Substitutions in an antibody Fv designed against acyl carrier protein

The serine of the conserved Asp-Ser-Leu motif is where acyl carrier protein receives the phosphopantetheine arm that holds growing fatty acids. Here it belonged to a largely helical, acidic site facing a designed antibody Fv. All structures and changes in binding described below were predicted by computation, not observed experimentally.

Target sequence: MSQEDIFSKVKDIVAEQLSVDVAEVKPESSFQNDLGADSLDTVELVMALEEAFDIEIPDEAAEGIATVQDAVDFIASKAA

Starting Fv: VH: EVQLVQSGAEVKKPGASVKVSCKASGYTSTKYYIHWVRQAPGQGLEWIGGIRPKNGRTYYRRKFQGRVTMTADTSTSTVYMELSSLRSEDTAVYYCARGPPGELGFLLGLAYWGQGTLVTVSS VL: DVQVTQSPSSLSASVGDRVTITCRSSQSVKEFRRLRLLSWYLHKPGKAPQLLIYDASSRASGVPDRFSGSGSGTDFTLTISSLQPEDFATYYCLQLRFMHYTFGQGTKVEIK

Co-folded model of the target and the binder:
């Protein structure tokens, strides 16, 4: 998948999981600071991404995923 | 002391709906998922779904998607599970349950359980 | 969908016996925050289920030390080192994956 395809899918998942307008979900958006995610939202989001992309996101990687682009970058590194 | 107290037994006809309540006490109800688990006669435990009372987010087992609705009333610390289009195989004891202490306690399993509600579906 | 299979489906045993029950998942059990997301329950007719083991191997509060859990990946084991009269029950493993819980089908432990 291309970076653009991954971002589009991540954007839809994030908007649904955090109950935000898809237009608010930008590559630079911080899940916590811009999109209002709390610690439970973060766990739910990680698990939703794992399911959607059929990947495993280890704790160390999950701690480094703060923005939408961080998630896209991690997923791209595993989908190759 | 954490307590989950469920509504009483129900007898329903096929095609009806049932709504079971689970009233929480002894903790801040908005901080914890409430899950629903059932056991039909002669069968094992079956997870139905869960709800996060703070924001109403639900996760349903695919088998129940479209027939189950879970809601929360945070003012009364009560969660509801409604199952529609009832069939005889929905006869079961329905439990609500909560994870161990801690915001992420649900990762560890289901530590506190309601007393169970028998729902009987018969013609 | 995740499938969770227990072995055996039932067993007969005497008081004092060592009992071993296995739980196999179709997908590797998730490790999150260094916790293995697998737990074990005891269930008796007319009572709510009781959490025995969480994090695959940690005993819940008040659970006797004759109960132990082990395993990793897809294969997990509950062991009762010396079966007591109160241990005749049905045992379940439970896995959390993709925000969904999946119970094994259960293992009934009966008196011989």
């Amino acid at each position: 998948m291309s970076q653009e395809d991954i971002f589009s899918k991540v954007k839809d998942i994030v908007a649904e999981q955090l109950s935000v307008d898809v237009a608010e979900v930008k590559p630079e958006s911080s899940f916590q600071n811009d999109l209002g995610a709390d610690s439970l939202d973060t766990v739910e989001l990680v698990m939703a991404l794992e399911e959607a992309f059929d990947i495993e996101i280890p704790d160390e990687a999950a701690e480094g995923i703060a923005t939408v682009q961080d998630a896209v970058d991690f997923i791209a590194s595993k989908a190759a | 002391e954490v307590q989950l107290v469920q509504s009483g037994a129900e007898v329903k006809k096929p095609g009806a709906s049932v709504k079971v309540s689970c009233k929480a006490s002894g903790y801040t109800s908005t901080k914890y998922y409430i899950h629903w688990v059932r056991q039909a006669p002669g069968q094992g435990l079956e997870w139905i779904g869960g709800i996060r009372p703070k924001n109403g987010r639900t996760y349903y087992r695919r088998k129940f998607q479209g027939r189950v609705t879970m809601t929360a009333d945070t003012s009364t610390s009560t969660v509801y599970m409604e199952l529609s289009s009832l069939r005889s195989e929905d006869t079961a004891v329905y439990y609500c349950a909560r994870g161990p202490p801690g915001e992420l306690g649900f990762l560890l399993g289901l530590a506190y359980w309601g007393q169970g509600t028998l729902v009987t579906v018969s013609s | 969908d995740v499938q969770v299979t227990q072995s055996p489906s039932s067993l007969s045993a005497s008081v004092g016996d060592r009992v071993t029950i296995t739980c196999r998942s179709s997908q590797s059990v998730k490790e999150f925050r260094r916790l293995r997301l697998l737990s074990w329950y005891l269930h008796k007719p007319g009572k709510a289920p009781q959490l025995l083991i969480y994090d695959a191997s940690s005993r819940a509060s008040g659970v006797p030390d004759r109960f132990s859990g082990s395993g990793s990946g897809t294969d997990f084991t509950l062991t009762i080192s010396s079966l007591q009269p109160e241990d005749f029950a049905t045992y379940y493993c439970l896995q959390l994956r993709f925000m969904h819980y999946t119970f094994g089908q259960g293992t009934k432990v009966e008196i011989k």

Residues were numbered sequentially along each chain, not by an antibody convention. At the outset, the heavy chain covered the region around target Ser39, Leu40 and Glu44, while the light chain reached from target Val43 to Asp59. Each round modified the parent, meaning the best design up to that point.

For light-chain Lys30Arg, the first substitution, the predicted effect on binding was favorable. The lysine, in CDR-L1, had formed a salt bridge with target Glu50 and a hydrogen bond to the backbone of target Ile57. Arginine kept both and also lay against target Glu56, suggesting that its broad guanidinium group suited this acidic patch. It was carried forward.

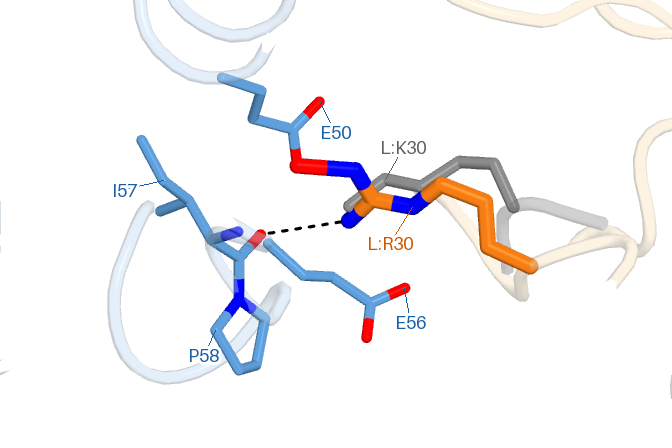
Light-chain Lys30Arg, with the old side chain in gray, the new one in orange, and target Glu50, Glu56, Ile57 and Pro58 in blue. Only one of the repeated predictions is pictured each time, with dashes for its possible hydrogen bonds; the text counts only contacts that most of the models share.

With heavy-chain Tyr32His, the Fv was expected to fall below the parent as a binder. Neither residue at this CDR-H1 position made a lasting contact with the target, so the contacts did not explain the loss. Tyrosine was retained.

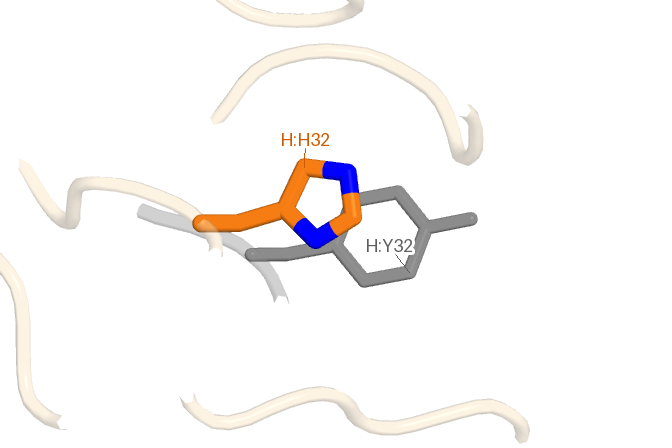
Heavy-chain Tyr32His, with no target residue near enough to be drawn.

With heavy-chain Phe106Pro in place, modelled binding was far weaker than the parent's. The CDR-H3 phenylalanine had rested on target Leu40 and Val43, whereas proline reached only Leu40. Heavy-chain Leu107 also replaced its neighbor Leu104 against target Val43. Proline probably covered this nonpolar patch poorly and may have distorted the loop, and it was discarded.

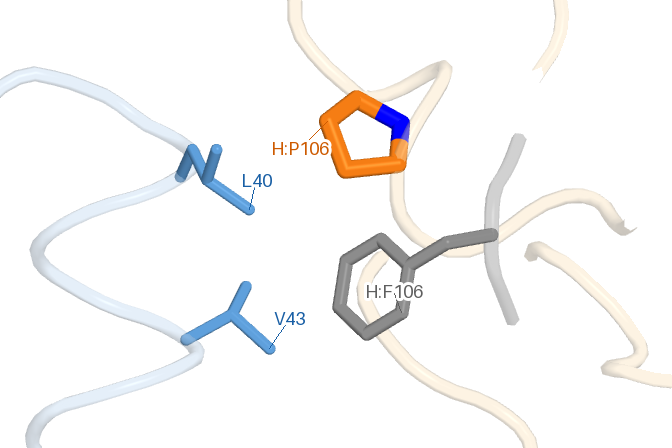
Heavy-chain Phe106Pro beside target Leu40 and Val43.

The next round assessed heavy-chain Tyr33His/light-chain Glu31Ser, and the variant was predicted to outperform the parent. Histidine, in CDR-H1, preserved the tyrosine's packing against target Leu40 and Glu44 and its hydrogen bond to Glu44. Light-chain position 31, in CDR-L1, had no persistent contact before or after. Removing a negative charge near an acidic target may have helped, but neither substitution could be credited alone. Both were kept.

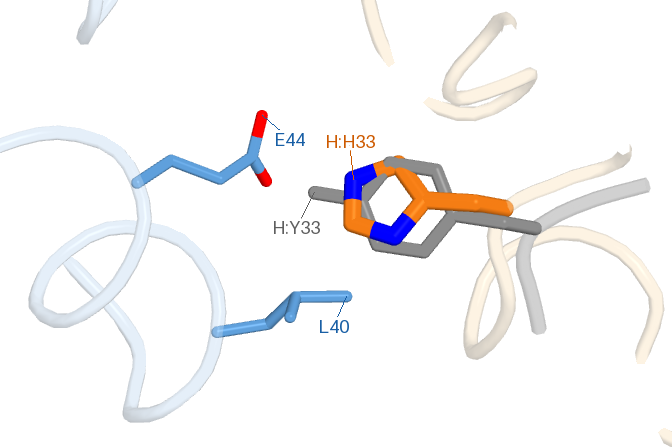
Heavy-chain Tyr33His beside target Leu40 and Glu44.

With light-chain Phe98Arg, the target was predicted to be engaged better than by the parent. The CDR-L3 phenylalanine had lain against target Glu50 and Glu51 without offsetting their charge. Arginine maintained that packing, added salt bridges to target Glu51 and Asp54, and hydrogen-bonded to the backbone of target Ile55. Among other shifts, light-chain Ser31 gained a hydrogen bond to target Asp59, and light-chain Arg34 paired with target Glu63. Charge complementarity was the likely benefit, and the arginine entered the parent.

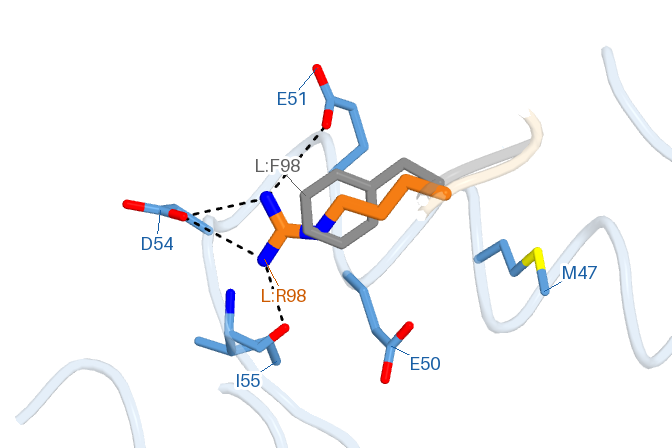
Light-chain Phe98Arg among target Met47, Glu50, Glu51, Asp54 and Ile55.

For light-chain Met99Arg, the computed verdict on binding was strongly unfavorable. Methionine, also in CDR-L3, had packed against target Glu44 and Met47. Arginine instead touched target Met47 and Ala48 and paired with Glu51, while light-chain Arg98 lost its own salt bridge to that glutamate. The new charge apparently competed with its neighbor while sacrificing a nonpolar fit, so methionine stayed.

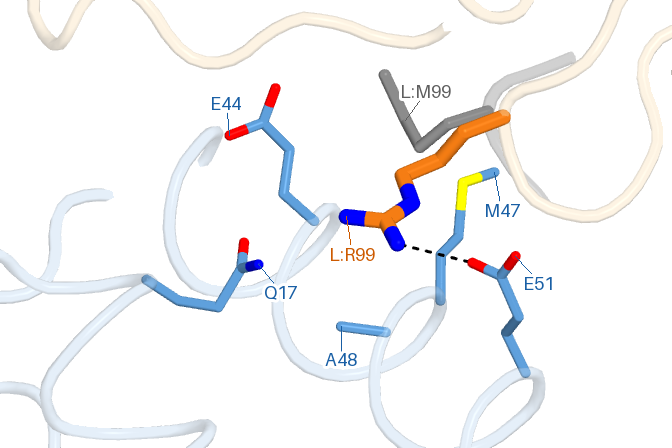
Light-chain Met99Arg near target Glu44, Met47, Ala48 and Glu51.

With light-chain Phe32Pro, the predictions placed the Fv far below the parent. The CDR-L1 phenylalanine had spanned target Val43, Val46 and Met47, but proline touched only Val43. Lost hydrophobic coverage was a plausible cause, perhaps compounded by proline's constrained backbone. The substitution was dropped.

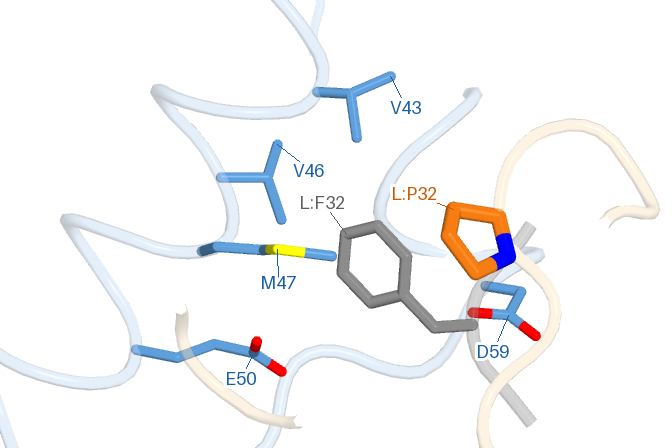
Light-chain Phe32Pro near target Val43, Val46, Met47, Glu50 and Asp59.

With light-chain Arg98Asn in place, predicted binding was weaker than the parent's. The short, neutral asparagine still lay against target Glu51, but lost the salt bridges to Glu51 and Asp54, the packing against Glu50 and the backbone hydrogen bond to Ile55. This supported a need for reach and positive charge, and arginine remained.

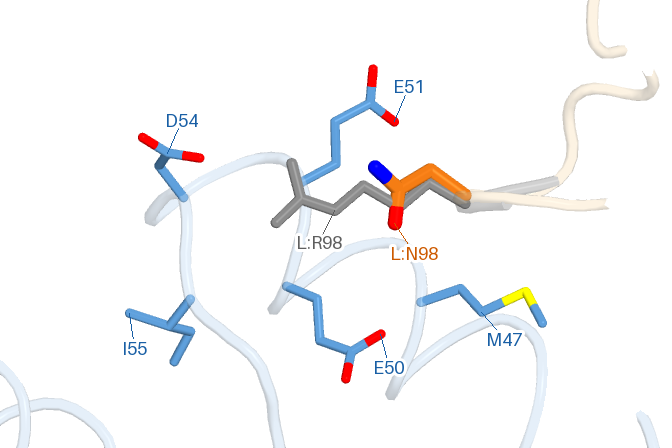
Light-chain Arg98Asn with target Glu50, Glu51, Asp54 and Ile55.

When heavy-chain Glu103Asp/light-chain Arg98Phe was assessed, the variant was computed to underperform the parent. In CDR-H3, the glutamate had sat near the like charge of target Asp38, whereas aspartate hydrogen-bonded to target Ser39. The restored phenylalanine packed against target Glu50 and Glu51 without any of arginine's polar bonds. Given the earlier comparison of these residues, the reversion probably contributed, while the aspartate's own effect remained unknown. Neither was kept.

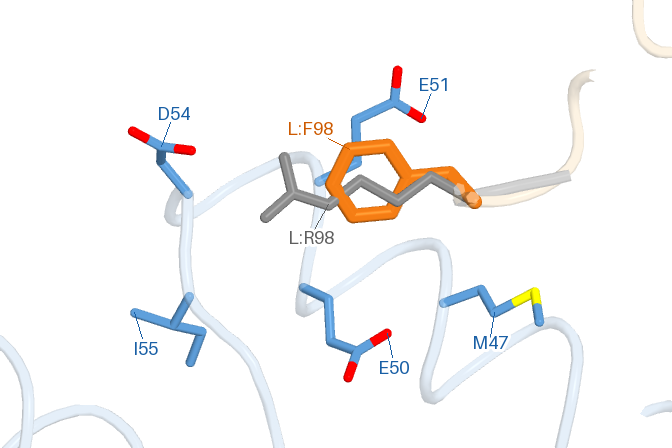
Light-chain Arg98Phe with target Glu50, Glu51, Asp54 and Ile55.

With light-chain Arg30Glu, the modelled Fv engaged the target less well than the parent did. Arginine by then formed salt bridges with target Glu50 and Glu56. Glutamate lost both and set its negative charge beside Glu56, presumably turning attraction into repulsion. The parent was unchanged.

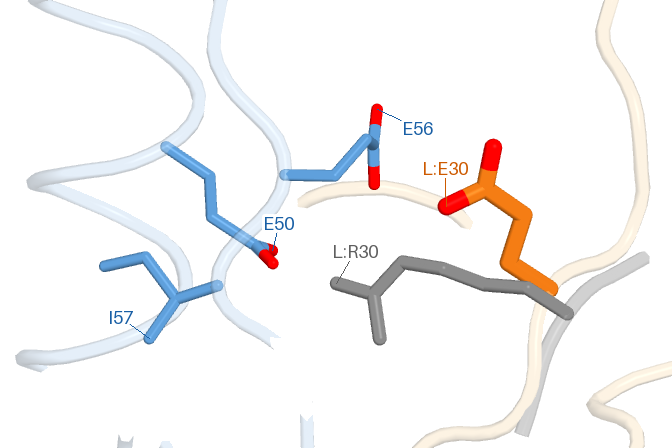
Light-chain Arg30Glu facing target Glu50, Glu56 and Ile57.

For light-chain Arg34Tyr/Leu96Trp, the binding prediction was markedly unfavorable. Tyrosine, in CDR-L1, kept the backbone hydrogen bond to target Asp59 and packed against Asp59 and Glu63, but exchanged the salt bridge to Glu63 for a hydrogen bond. Tryptophan, in CDR-L3, lay against target Met47, which leucine had only grazed. Lost charge, excess bulk or both may have outweighed the added packing, and the pair was rejected.

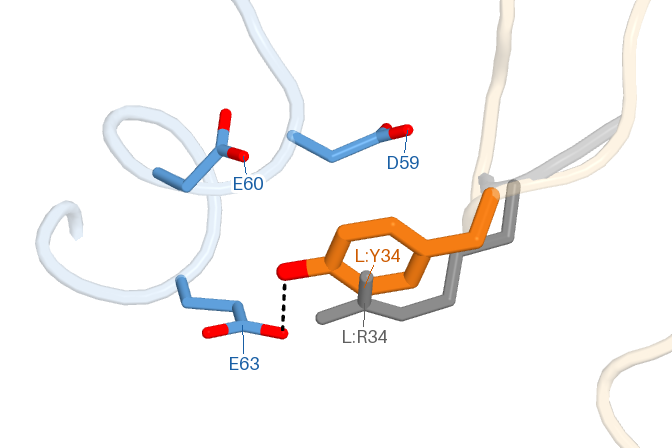
Light-chain Arg34Tyr beside target Asp59, Glu60 and Glu63.

With light-chain Phe32Leu/Arg98Tyr, the Fv was expected to stand far below the parent as a binder. Leucine retained contact with target Met47 but not Val43 or Val46. Tyrosine rested on target Glu50 and Glu51 without arginine's salt bridges or backbone hydrogen bond. Both changes echoed earlier losses at these positions, although their shares could not be separated. Neither was carried forward.

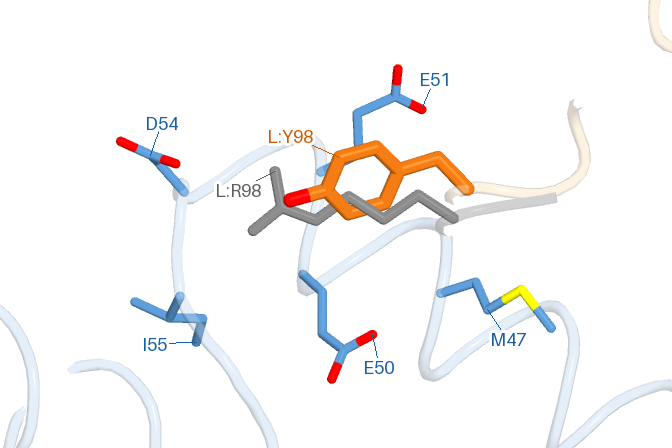
Light-chain Arg98Tyr with target Glu50, Glu51, Asp54 and Ile55.

With heavy-chain Arg57Ala in place, computed binding was weaker than the parent's. The CDR-H2 arginine had packed against and hydrogen-bonded to target Gln17, while alanine merely brushed target Glu44. A new hydrogen bond from heavy-chain Asn55 to the backbone of target Gln17 seemingly failed to compensate for removing a long, basic side chain. Arginine was retained.

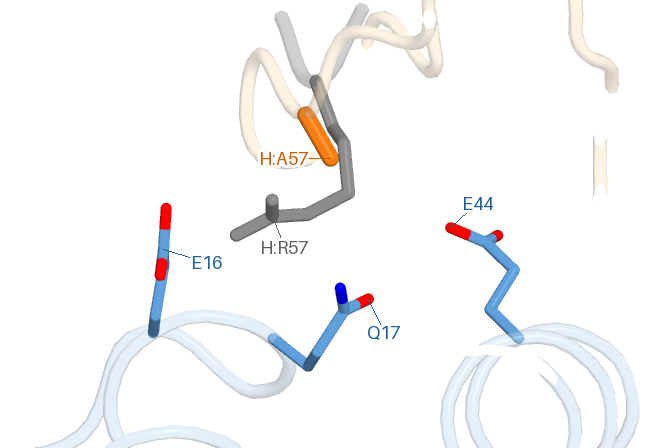
Heavy-chain Arg57Ala near target Glu16, Gln17 and Glu44.

The following round assessed light-chain Ser31His, which was predicted to perform like the parent. Serine's hydrogen bond to target Asp59 gave way to a glancing contact, implying that this bond contributed little. Serine stayed.

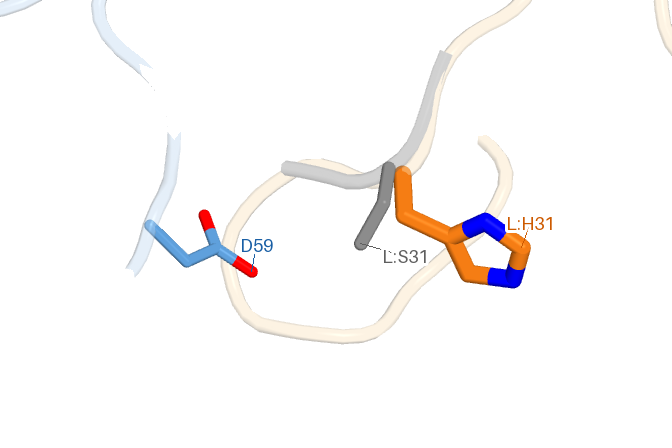
Light-chain Ser31His beside target Asp59.

With heavy-chain Arg57Lys, the target was predicted to be engaged about as well as by the parent. Lysine lost the hydrogen bond and packing with target Gln17, and only skimmed Gln17 and Glu44. Since lysine was tolerated and alanine was not, positive charge or length probably mattered more than that particular bond. The parent kept its arginine.

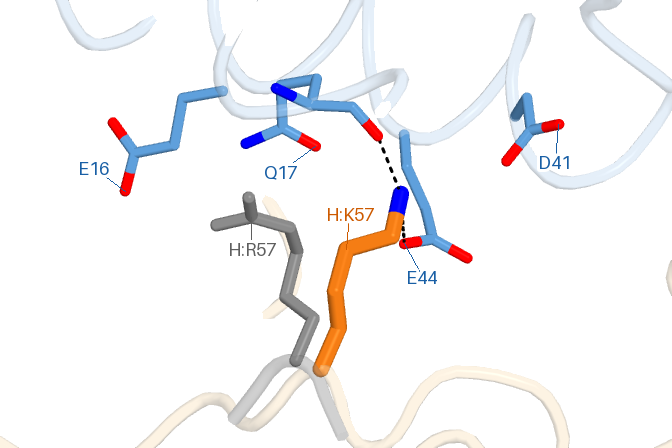
Heavy-chain Arg57Lys near target Glu16, Gln17, Asp41 and Glu44.

The best design overall was that of the fifth round, combining heavy-chain Tyr33His with light-chain Lys30Arg/Glu31Ser/Phe98Arg. It was predicted to bind far better than the starting Fv, and its interface was modelled with confidence.

Final Fv: VH: EVQLVQSGAEVKKPGASVKVSCKASGYTSTKYHIHWVRQAPGQGLEWIGGIRPKNGRTYYRRKFQGRVTMTADTSTSTVYMELSSLRSEDTAVYYCARGPPGELGFLLGLAYWGQGTLVTVSS VL: DVQVTQSPSSLSASVGDRVTITCRSSQSVRSFRRLRLLSWYLHKPGKAPQLLIYDASSRASGVPDRFSGSGSGTDFTLTISSLQPEDFATYYCLQLRRMHYTFGQGTKVEIK

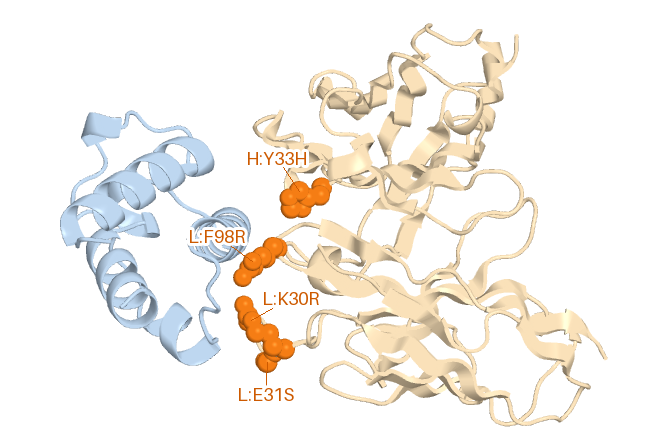
The final complex, with the target in pale blue, the Fv in pale orange, and side chains differing from the start as orange spheres.

Taken together, the predictions favored a binder that covered the target's hydrophobic strip and met the surrounding carboxylates with long, basic side chains. Coverage came from heavy-chain Phe106 on target Leu40 and Val43, light-chain Phe32 on target Val43, Val46 and Met47, and light-chain Met99 on target Met47, all positions that appeared to need sizeable nonpolar residues. Arginine was preferred at light-chain position 30, facing target Glu50 and Glu56, and at light-chain position 98, facing target Glu51 and Asp54. Either arginine or lysine served at heavy-chain position 57. Heavy-chain Arg52 and Lys54 and light-chain Arg34 supplied further salt bridges, though none was tested alone.

The predictions argued against proline in place of either phenylalanine, an acidic residue at light-chain position 30, and the neutral replacements tried at light-chain position 98 and heavy-chain position 57. Even against so acidic a target, added positive charge was disfavored at light-chain position 99, where it replaced a nonpolar residue and took over a neighbor's partner.